# Substitutions at the interface of a minibinder for dihydrofolate synthase

The target was dihydrofolate synthase from Bacteroidota, possibly only one domain of it. Structures and effects alike were computed with a prediction model, not measured, and real binding may differ.

Target sequence: MLGRWQILNDNPKVVCDTGHNREGLSYVMSQLAMEKFDALHIVFGVVNDKDLSSIINLLPKNATYYFCKPDIPRGKDATVLQDELKDHNLLGVAYNSVSEAYKSALNNASKDDFIFVGGSTFVVAEII

Starting binder sequence: NEEEEEEEEEEDEEELEELLEKIREGWDLLDEEDQENVIQLRKEVAQMRKEGKKEEARRGLKMFVKFARVLGMIIKERQEELKKLQ

Co-folded model of the target and the binder:
Amino acid sequence: MLGRWQILNDNPKVVCDTGHNREGLSYVMSQLAMEKFDALHIVFGVVNDKDLSSIINLLPKNATYYFCKPDIPRGKDATVLQDELKDHNLLGVAYNSVSEAYKSALNNASKDDFIFVGGSTFVVAEII
Amino acid sequence: NEEEEEEEEEEDEEELEELLEKIREGWDLLDEEDQENVIQLRKEVAQMRKEGKKEEARRGLKMFVKFARVLGMIIKERQEELKKLQ
């Protein structure tokens, strides 16, 4: 299903999904919980007006985050996103672009790791 | 380079118009967040052009095309799901 649990790579397994609201992310995280991997890497970016409080408890804490700003005027600044999610123990690094965040996740991941890409339809659109 | 950028922009505009027609046909199959993002991105590109920010407007248009392609895939997939439900 394109843009819905779309596998972009194997070893490491890379999946992107356009699920971005509470219902969509809940479904995605249920699928993720059934996966086997050594470490989880999450490339994550949203738009400025996103109500993170509605979804933040769905995001896994046992993961390394790669925060990014979608390349649109309303893209949320990656450092701001990093700081906000740090308060909820969602820890990672901010990147200048979706592409740089994704490249870093690919470089850091071992073959037995899992990379998820999402948070916004715009983030998915930049990598497919 | 300016001539090449203008040609590329024209091609992107043509593709966007085709994608937006498909999006309009399946509008009700998009969630409200995606619908609002279509509306806002159209306004933002238009505003950049009005302000004379050519390079920013071209970047916005390219992102709009990428976003619209994904929405077209979502709409097509949801139309197929509806056919299965009869």

## Helices 2 and 3 around the Asp71–Arg74 loop

Binding of the binder after E44D and G72L was predicted to be better than that of the starting design, so this mutant became the parent. On helix 2, Glu44 had packed on the target's Pro73 and Arg74 and formed a salt bridge with Arg74; the shorter Asp44 kept the salt bridge and the Pro73 contact. Residue 72, on helix 3, had no steady target contact before or after. Leucine favors a helix more than glycine does, which may have helped, but the two effects cannot be separated.

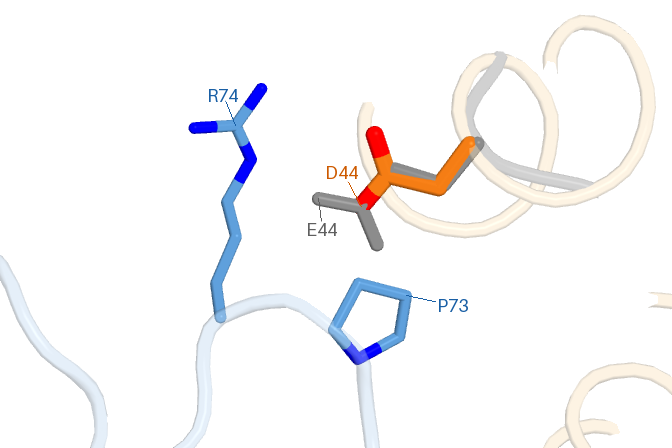
Close-up of E44D near the target's Pro73 and Arg74, with the old side chain in gray, the new one in orange and target residues in blue. Here and below, any dashes link polar atoms that lie close in one sampled model; the text follows the consensus of the predictions, so the two can differ.

After D44H, K66V and E77D, the predicted affinity for the target was far lower, and the parent stood. His44 still packed on the target's Pro73 but lost the salt bridge with Arg74, a plausible cause given that an acid suits arginine. On helix 3, Val66 packed on Ala125, which Lys66 had scarcely reached, and Asp77 kept Glu77's salt bridge with the target's Arg4 while its packing moved to Leu2.

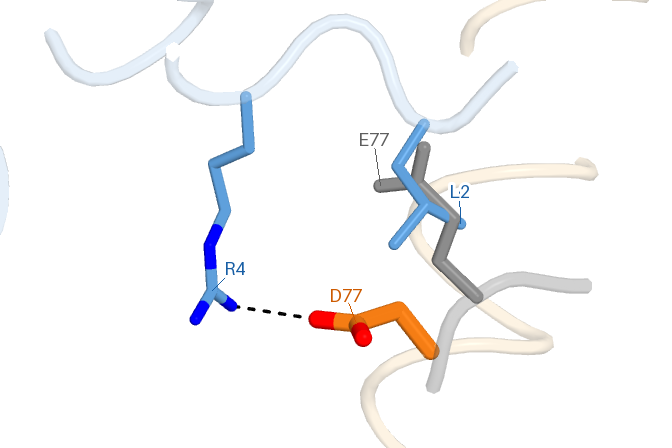
Close-up of E77D with the target's Leu2 and Arg4.

What Q40D, M63R and M73W produced, where the target is concerned, was much weaker predicted binding, and they were not carried forward. Met63, on helix 3, had packed on the target's Ile72, Phe122 and Glu126; Arg63 turned to Asp71 instead, with a salt bridge and a hydrogen bond to its backbone, while the binder's Arg59 lost its own contacts there. On helix 2, Asp40 gained a salt bridge with the target's Arg74 as Asp44 lost one. Trp73 moved from Arg4 to Met1, Leu2 and Gly3. The new charges perhaps replaced existing pairs more than they added to them.

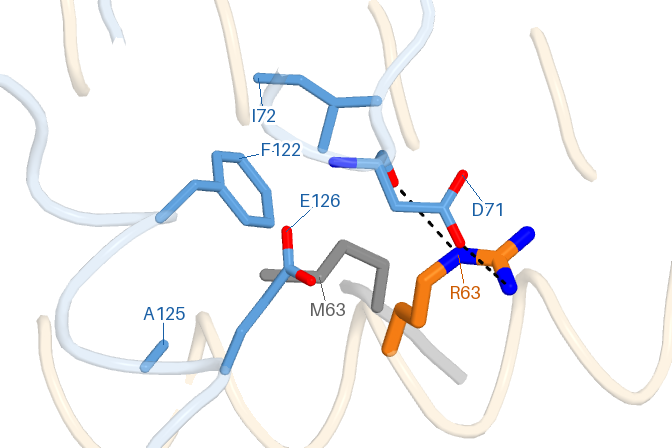
Close-up of M63R with the target's Asp71, Ile72, Phe122, Ala125 and Glu126.

What D44E, R59M and I74V did to binding was, by prediction, to weaken it, and the parent was retained. Glu44 kept both the packing on the target's Pro73 and the salt bridge with Arg74, and Val74 still packed on Thr18. Met59, on helix 3, could not replace arginine's salt bridge with the target's Asp71, and this lost charge pair is the likeliest explanation.

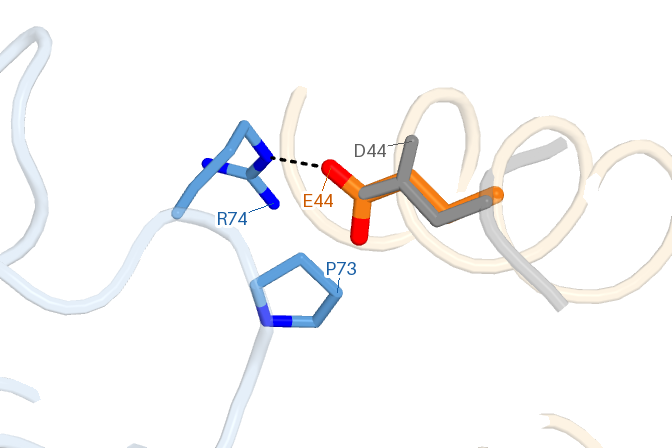
Close-up of D44E beside the target's Pro73 and Arg74.

## Helix 2 beside Arg74, and the target's N-terminus

The L41T, I74V and E77D variant was thought to leave this binder better able to bind the target, and it became the new parent. On helix 2, Leu41 had packed on the target's Ile72 and Phe122; Thr41 gave that up for a hydrogen bond to Arg74. Val74 packed on Arg4 as well as Thr18, and Asp77 kept Glu77's contacts with Arg4. A polar side chain may suit the charged Arg74 better, though no single substitution can take the credit.

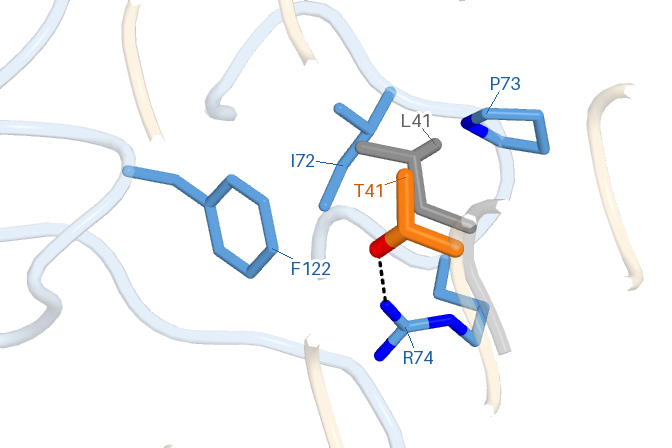
Close-up of L41T with the target's Ile72, Pro73, Arg74 and Phe122.

If D31N, N37M and R78I had to be summed up in a word, the prediction would be "worse", and the parent was unchanged. Asp31, in the loop before helix 2, had hydrogen-bonded to the target's His20 and Asn21, which Asn31 only grazed. Met37 kept the packing on Phe122 but lost a hydrogen bond to Arg74. Ile78 lost all steady contact, including Arg78's hydrogen bond to the backbone of Leu2. The shared loss of polar contacts probably mattered.

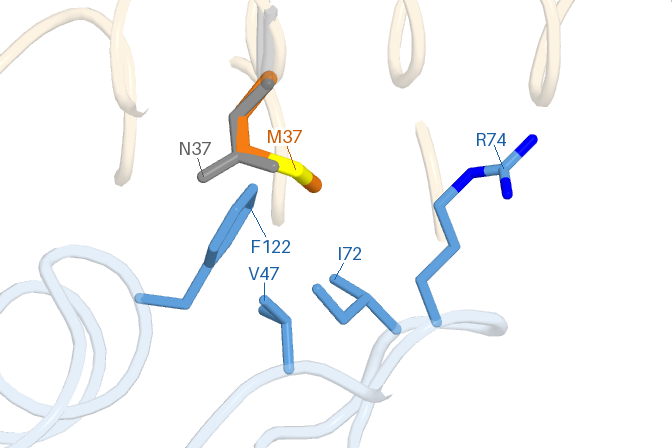
Close-up of N37M with the target's Val47, Ile72, Arg74 and Phe122.

Binding of the binder after F67M and R78Y was predicted to be worse than that of the parent, which was kept. Phe67, on helix 3, had packed on the target's Thr121 and Phe122; Met67 held only Phe122. Tyr78 packed on Met1 but lost Leu2 and the hydrogen bond to its backbone. Losing an aromatic ring next to Phe122 may have contributed.

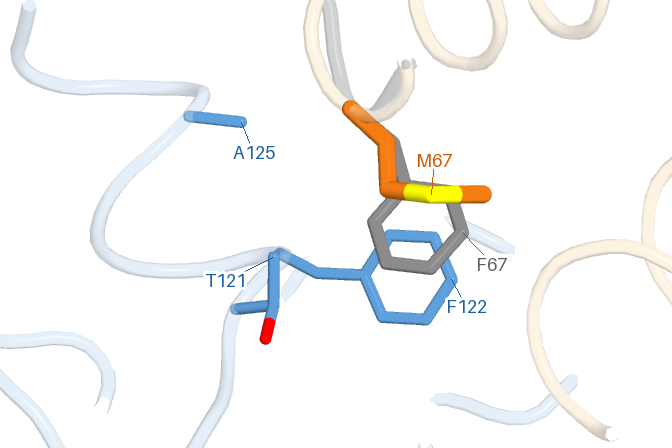
Close-up of F67M with the target's Thr121, Phe122 and Ala125.

After W27L, N37D and Q40L, the predicted affinity for the target was higher, and these substitutions were carried forward. Residue 27, on helix 1, touched nothing steadily on the target in either form. On helix 2, Asp37 replaced asparagine's hydrogen bond to the target's Arg74 with a salt bridge and still packed on Phe122, while Leu40 packed on Arg74 as Gln40 had. The added charge pair offers a reasonable explanation, but Glu81 also gained contacts with Met1.

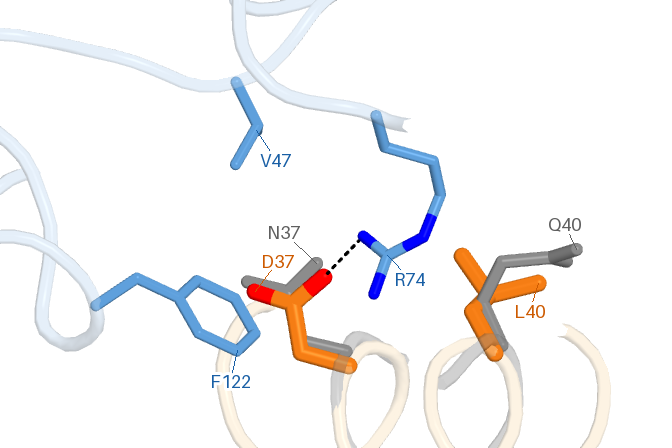
Close-up of N37D and Q40L with the target's Val47, Arg74 and Phe122.

## Both ends of the contact surface

What T41I and D44E produced, where the target is concerned, was weaker predicted binding, and the parent remained. Ile41 lost threonine's hydrogen bond to the target's Arg74 and made no steady contact. Glu44 kept its salt bridge with Arg74 but packed there rather than on Pro73. An aliphatic side chain cannot hydrogen-bond to arginine, which may explain part of the loss.

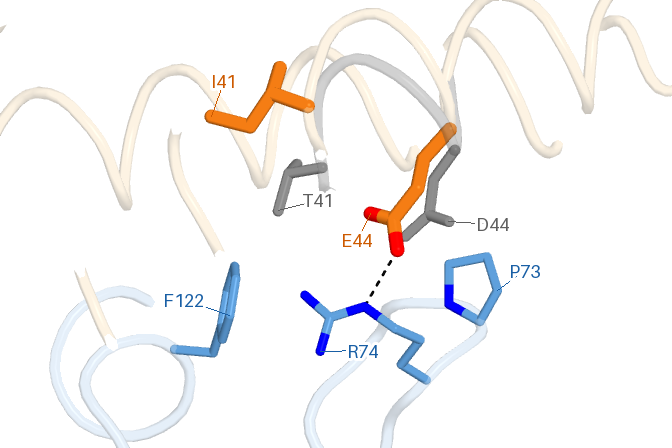
Close-up of D44E and T41I with the target's Pro73, Arg74 and Phe122.

What E33K, F67T and D77N did to binding was, by prediction, to weaken it severely, and none was kept. Glu33, on helix 2, had a hydrogen bond to the target's His20 and a salt bridge with Lys50; Lys33 paired with Asp49 instead and lay near the like-charged Arg74. Thr67 lost Thr121 but kept Phe122, and Asn77 lost the salt bridge with Arg4. Reversing the charge at 33 probably did harm, though all three positions gave something up.

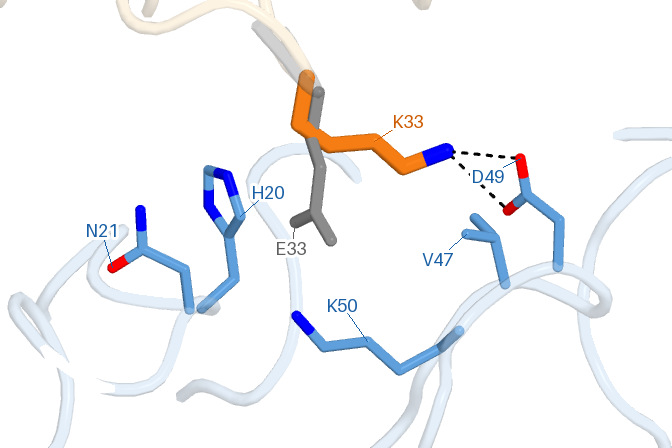
Close-up of E33K with the target's His20, Asn21, Val47, Asp49 and Lys50.

The D44L and F67L variant was thought to leave this binder far less able to bind the target, so the parent stayed. Leu44 lost both the salt bridge with the target's Arg74 and the packing on Pro73, whereas Leu67 still packed on Thr121 and Phe122. Thr41 and Leu40 also lost their contacts with Arg74. The contacts point towards the missing acid at 44, without proving it.

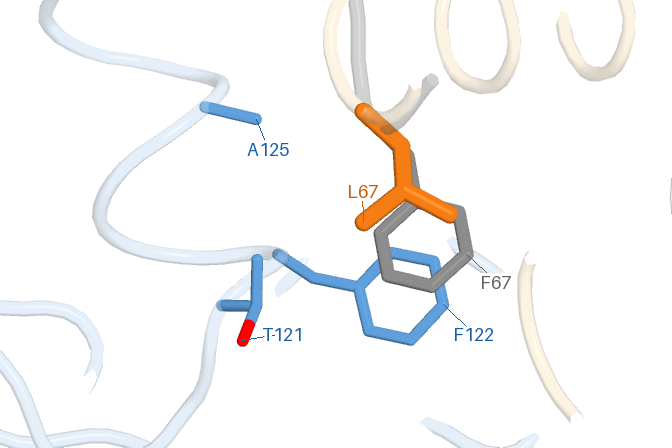
Close-up of F67L with the target's Thr121, Phe122 and Ala125.

If L71K and D77Y had to be summed up in a word, the prediction would be "much worse", and the parent was retained. Lys71, on helix 3, gained packing and a hydrogen bond with the target's Thr121, but Asp34 lost its own hydrogen bond there. Tyr77 lost the packing on Met1 and the salt bridge with Arg4. Tyrosine carries no negative charge to offer Arg4, a likely part of the cause.

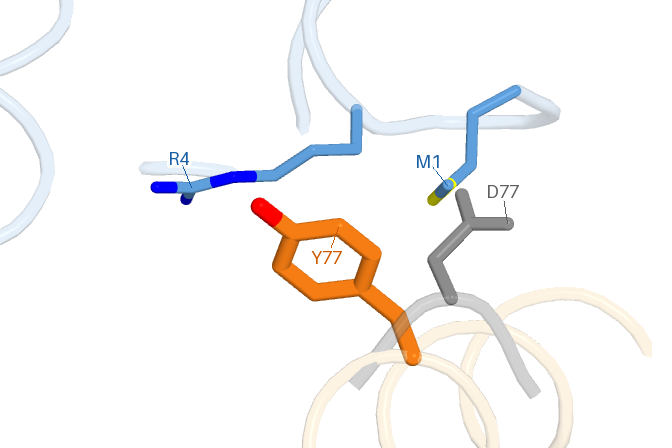
Close-up of D77Y with the target's Met1 and Arg4.

## From His20 across to Glu126

Binding of the binder after D31S, D34E and K66L was predicted to be worse than that of the parent, which was kept. Ser31 lost the hydrogen bonds to the target's His20 and Asn21. Glu34, on helix 2, lost aspartate's hydrogen bond to Thr121, and Leu66 only brushed Ala125, on which Lys66 had packed. Fewer polar contacts probably account for some of the decline.

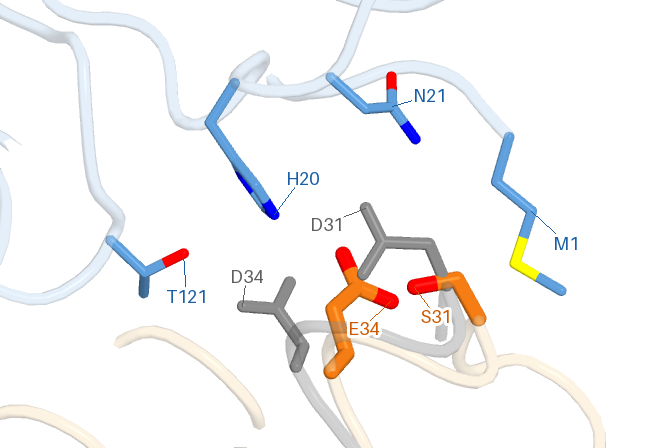
Close-up of D34E and D31S with the target's Met1, His20, Asn21 and Thr121.

After E33P, L40R and V74R, the predicted affinity for the target was far lower, and the parent was unchanged. Pro33 still packed on the target's His20 but lost the hydrogen bond to it and the salt bridge with Lys50. Arg40 packed against the target's Arg74, where like charges should repel. The binder's new Arg74 gained a hydrogen bond to Thr18, evidently not enough to compensate.

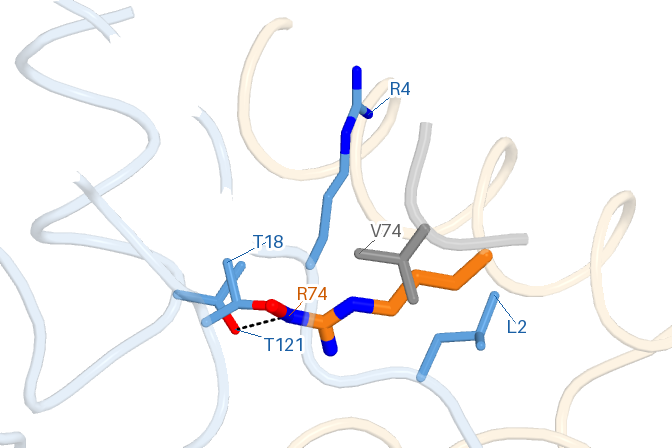
Close-up of V74R with the target's Leu2, Arg4, Thr18 and Thr121.

What D44A, F67M and L71F produced, where the target is concerned, was much weaker predicted binding, and they were set aside. Ala44 packed on the target's Pro73 but had no charge for Arg74, a probable cause. Met67 again lost Thr121 while keeping Phe122, and Phe71 packed on Thr121.

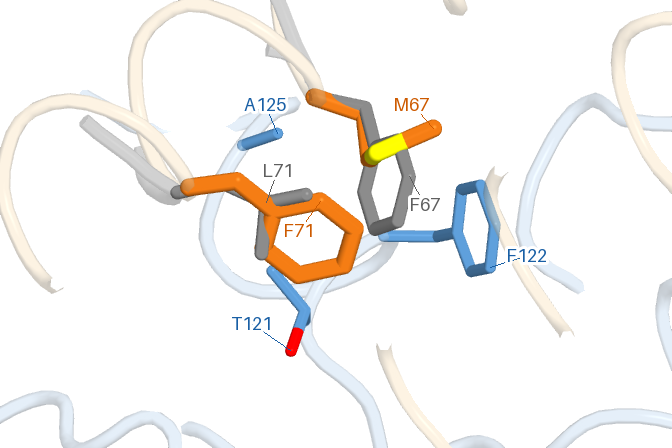
Close-up of F67M and L71F with the target's Thr121, Phe122 and Ala125.

What M63K and K66A did to binding was, by prediction, to weaken it, and the parent stood. Lys63 gained salt bridges with the target's Asp71 and Glu126 but lost the packing on Phe122, and Ala66 barely reached Ala125. Lysine is a poorer match than methionine for a greasy neighbor such as Phe122, which may outweigh the new charge pairs.

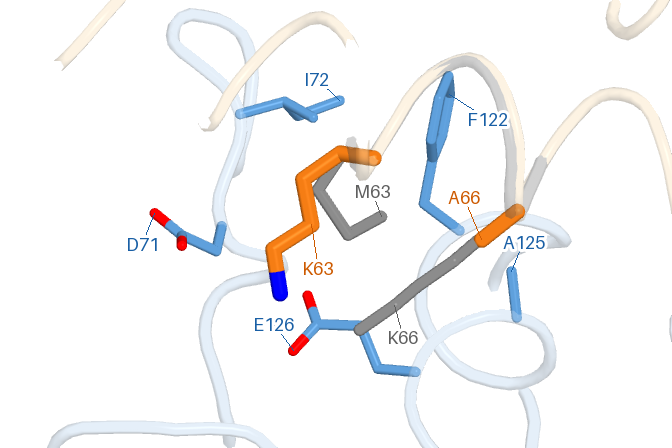
Close-up of M63K and K66A with the target's Asp71, Ile72, Phe122, Ala125 and Glu126.

The best design overall was therefore the mutant that added W27L, N37D and Q40L. It also carried E44D, G72L, L41T, I74V and E77D, and was predicted to bind far better than the starting design.

Final binder sequence: NEEEEEEEEEEDEEELEELLEKIREGLDLLDEEDQEDVILTRKDVAQMRKEGKKEEARRGLKMFVKFARVLLMVIKDRQEELKKLQ

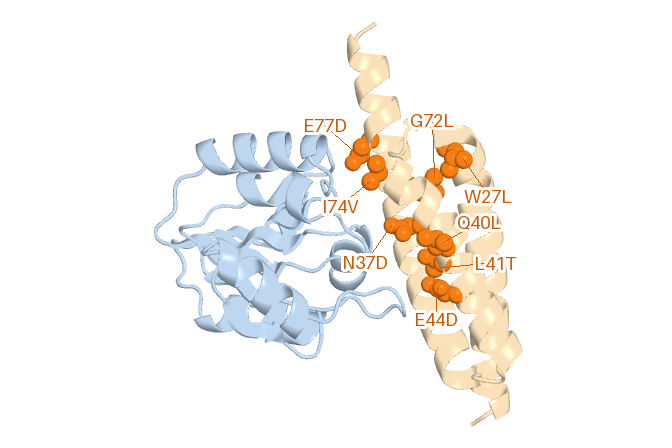
The whole final complex, with the target in pale blue, the binder in pale orange and the side chains that differ from the start as orange spheres.

## What this target wants from a binder

The predictions favor a polar, largely acidic helix 2 facing the target's Arg74: Asp37 and Asp44 for charge, Thr41 for a hydrogen bond and Leu40 for packing. Every mutant that removed the acid at 44 fared far worse, always alongside other changes. Glutamate there kept the salt bridge, but aspartate was in the better designs. Nearby, Asp31, Glu33 and Asp34 serve His20, Asn21, Lys50 and Thr121, and are best left alone.

On helix 3, the predictions favor Met63 and Phe67 against Phe122. Arginine or lysine at 63, and methionine, leucine or threonine at 67, appeared only in weaker mutants. Arg59 suits Asp71, and an acid at 77 suits Arg4, with either length tolerated. Lys66 is worth keeping too, though the contacts do not fully explain why.

What to avoid is positive charge facing Arg74 and the loss of existing charge pairs for new ones elsewhere. Because substitutions were always made in groups, these remain preferences rather than proven single effects.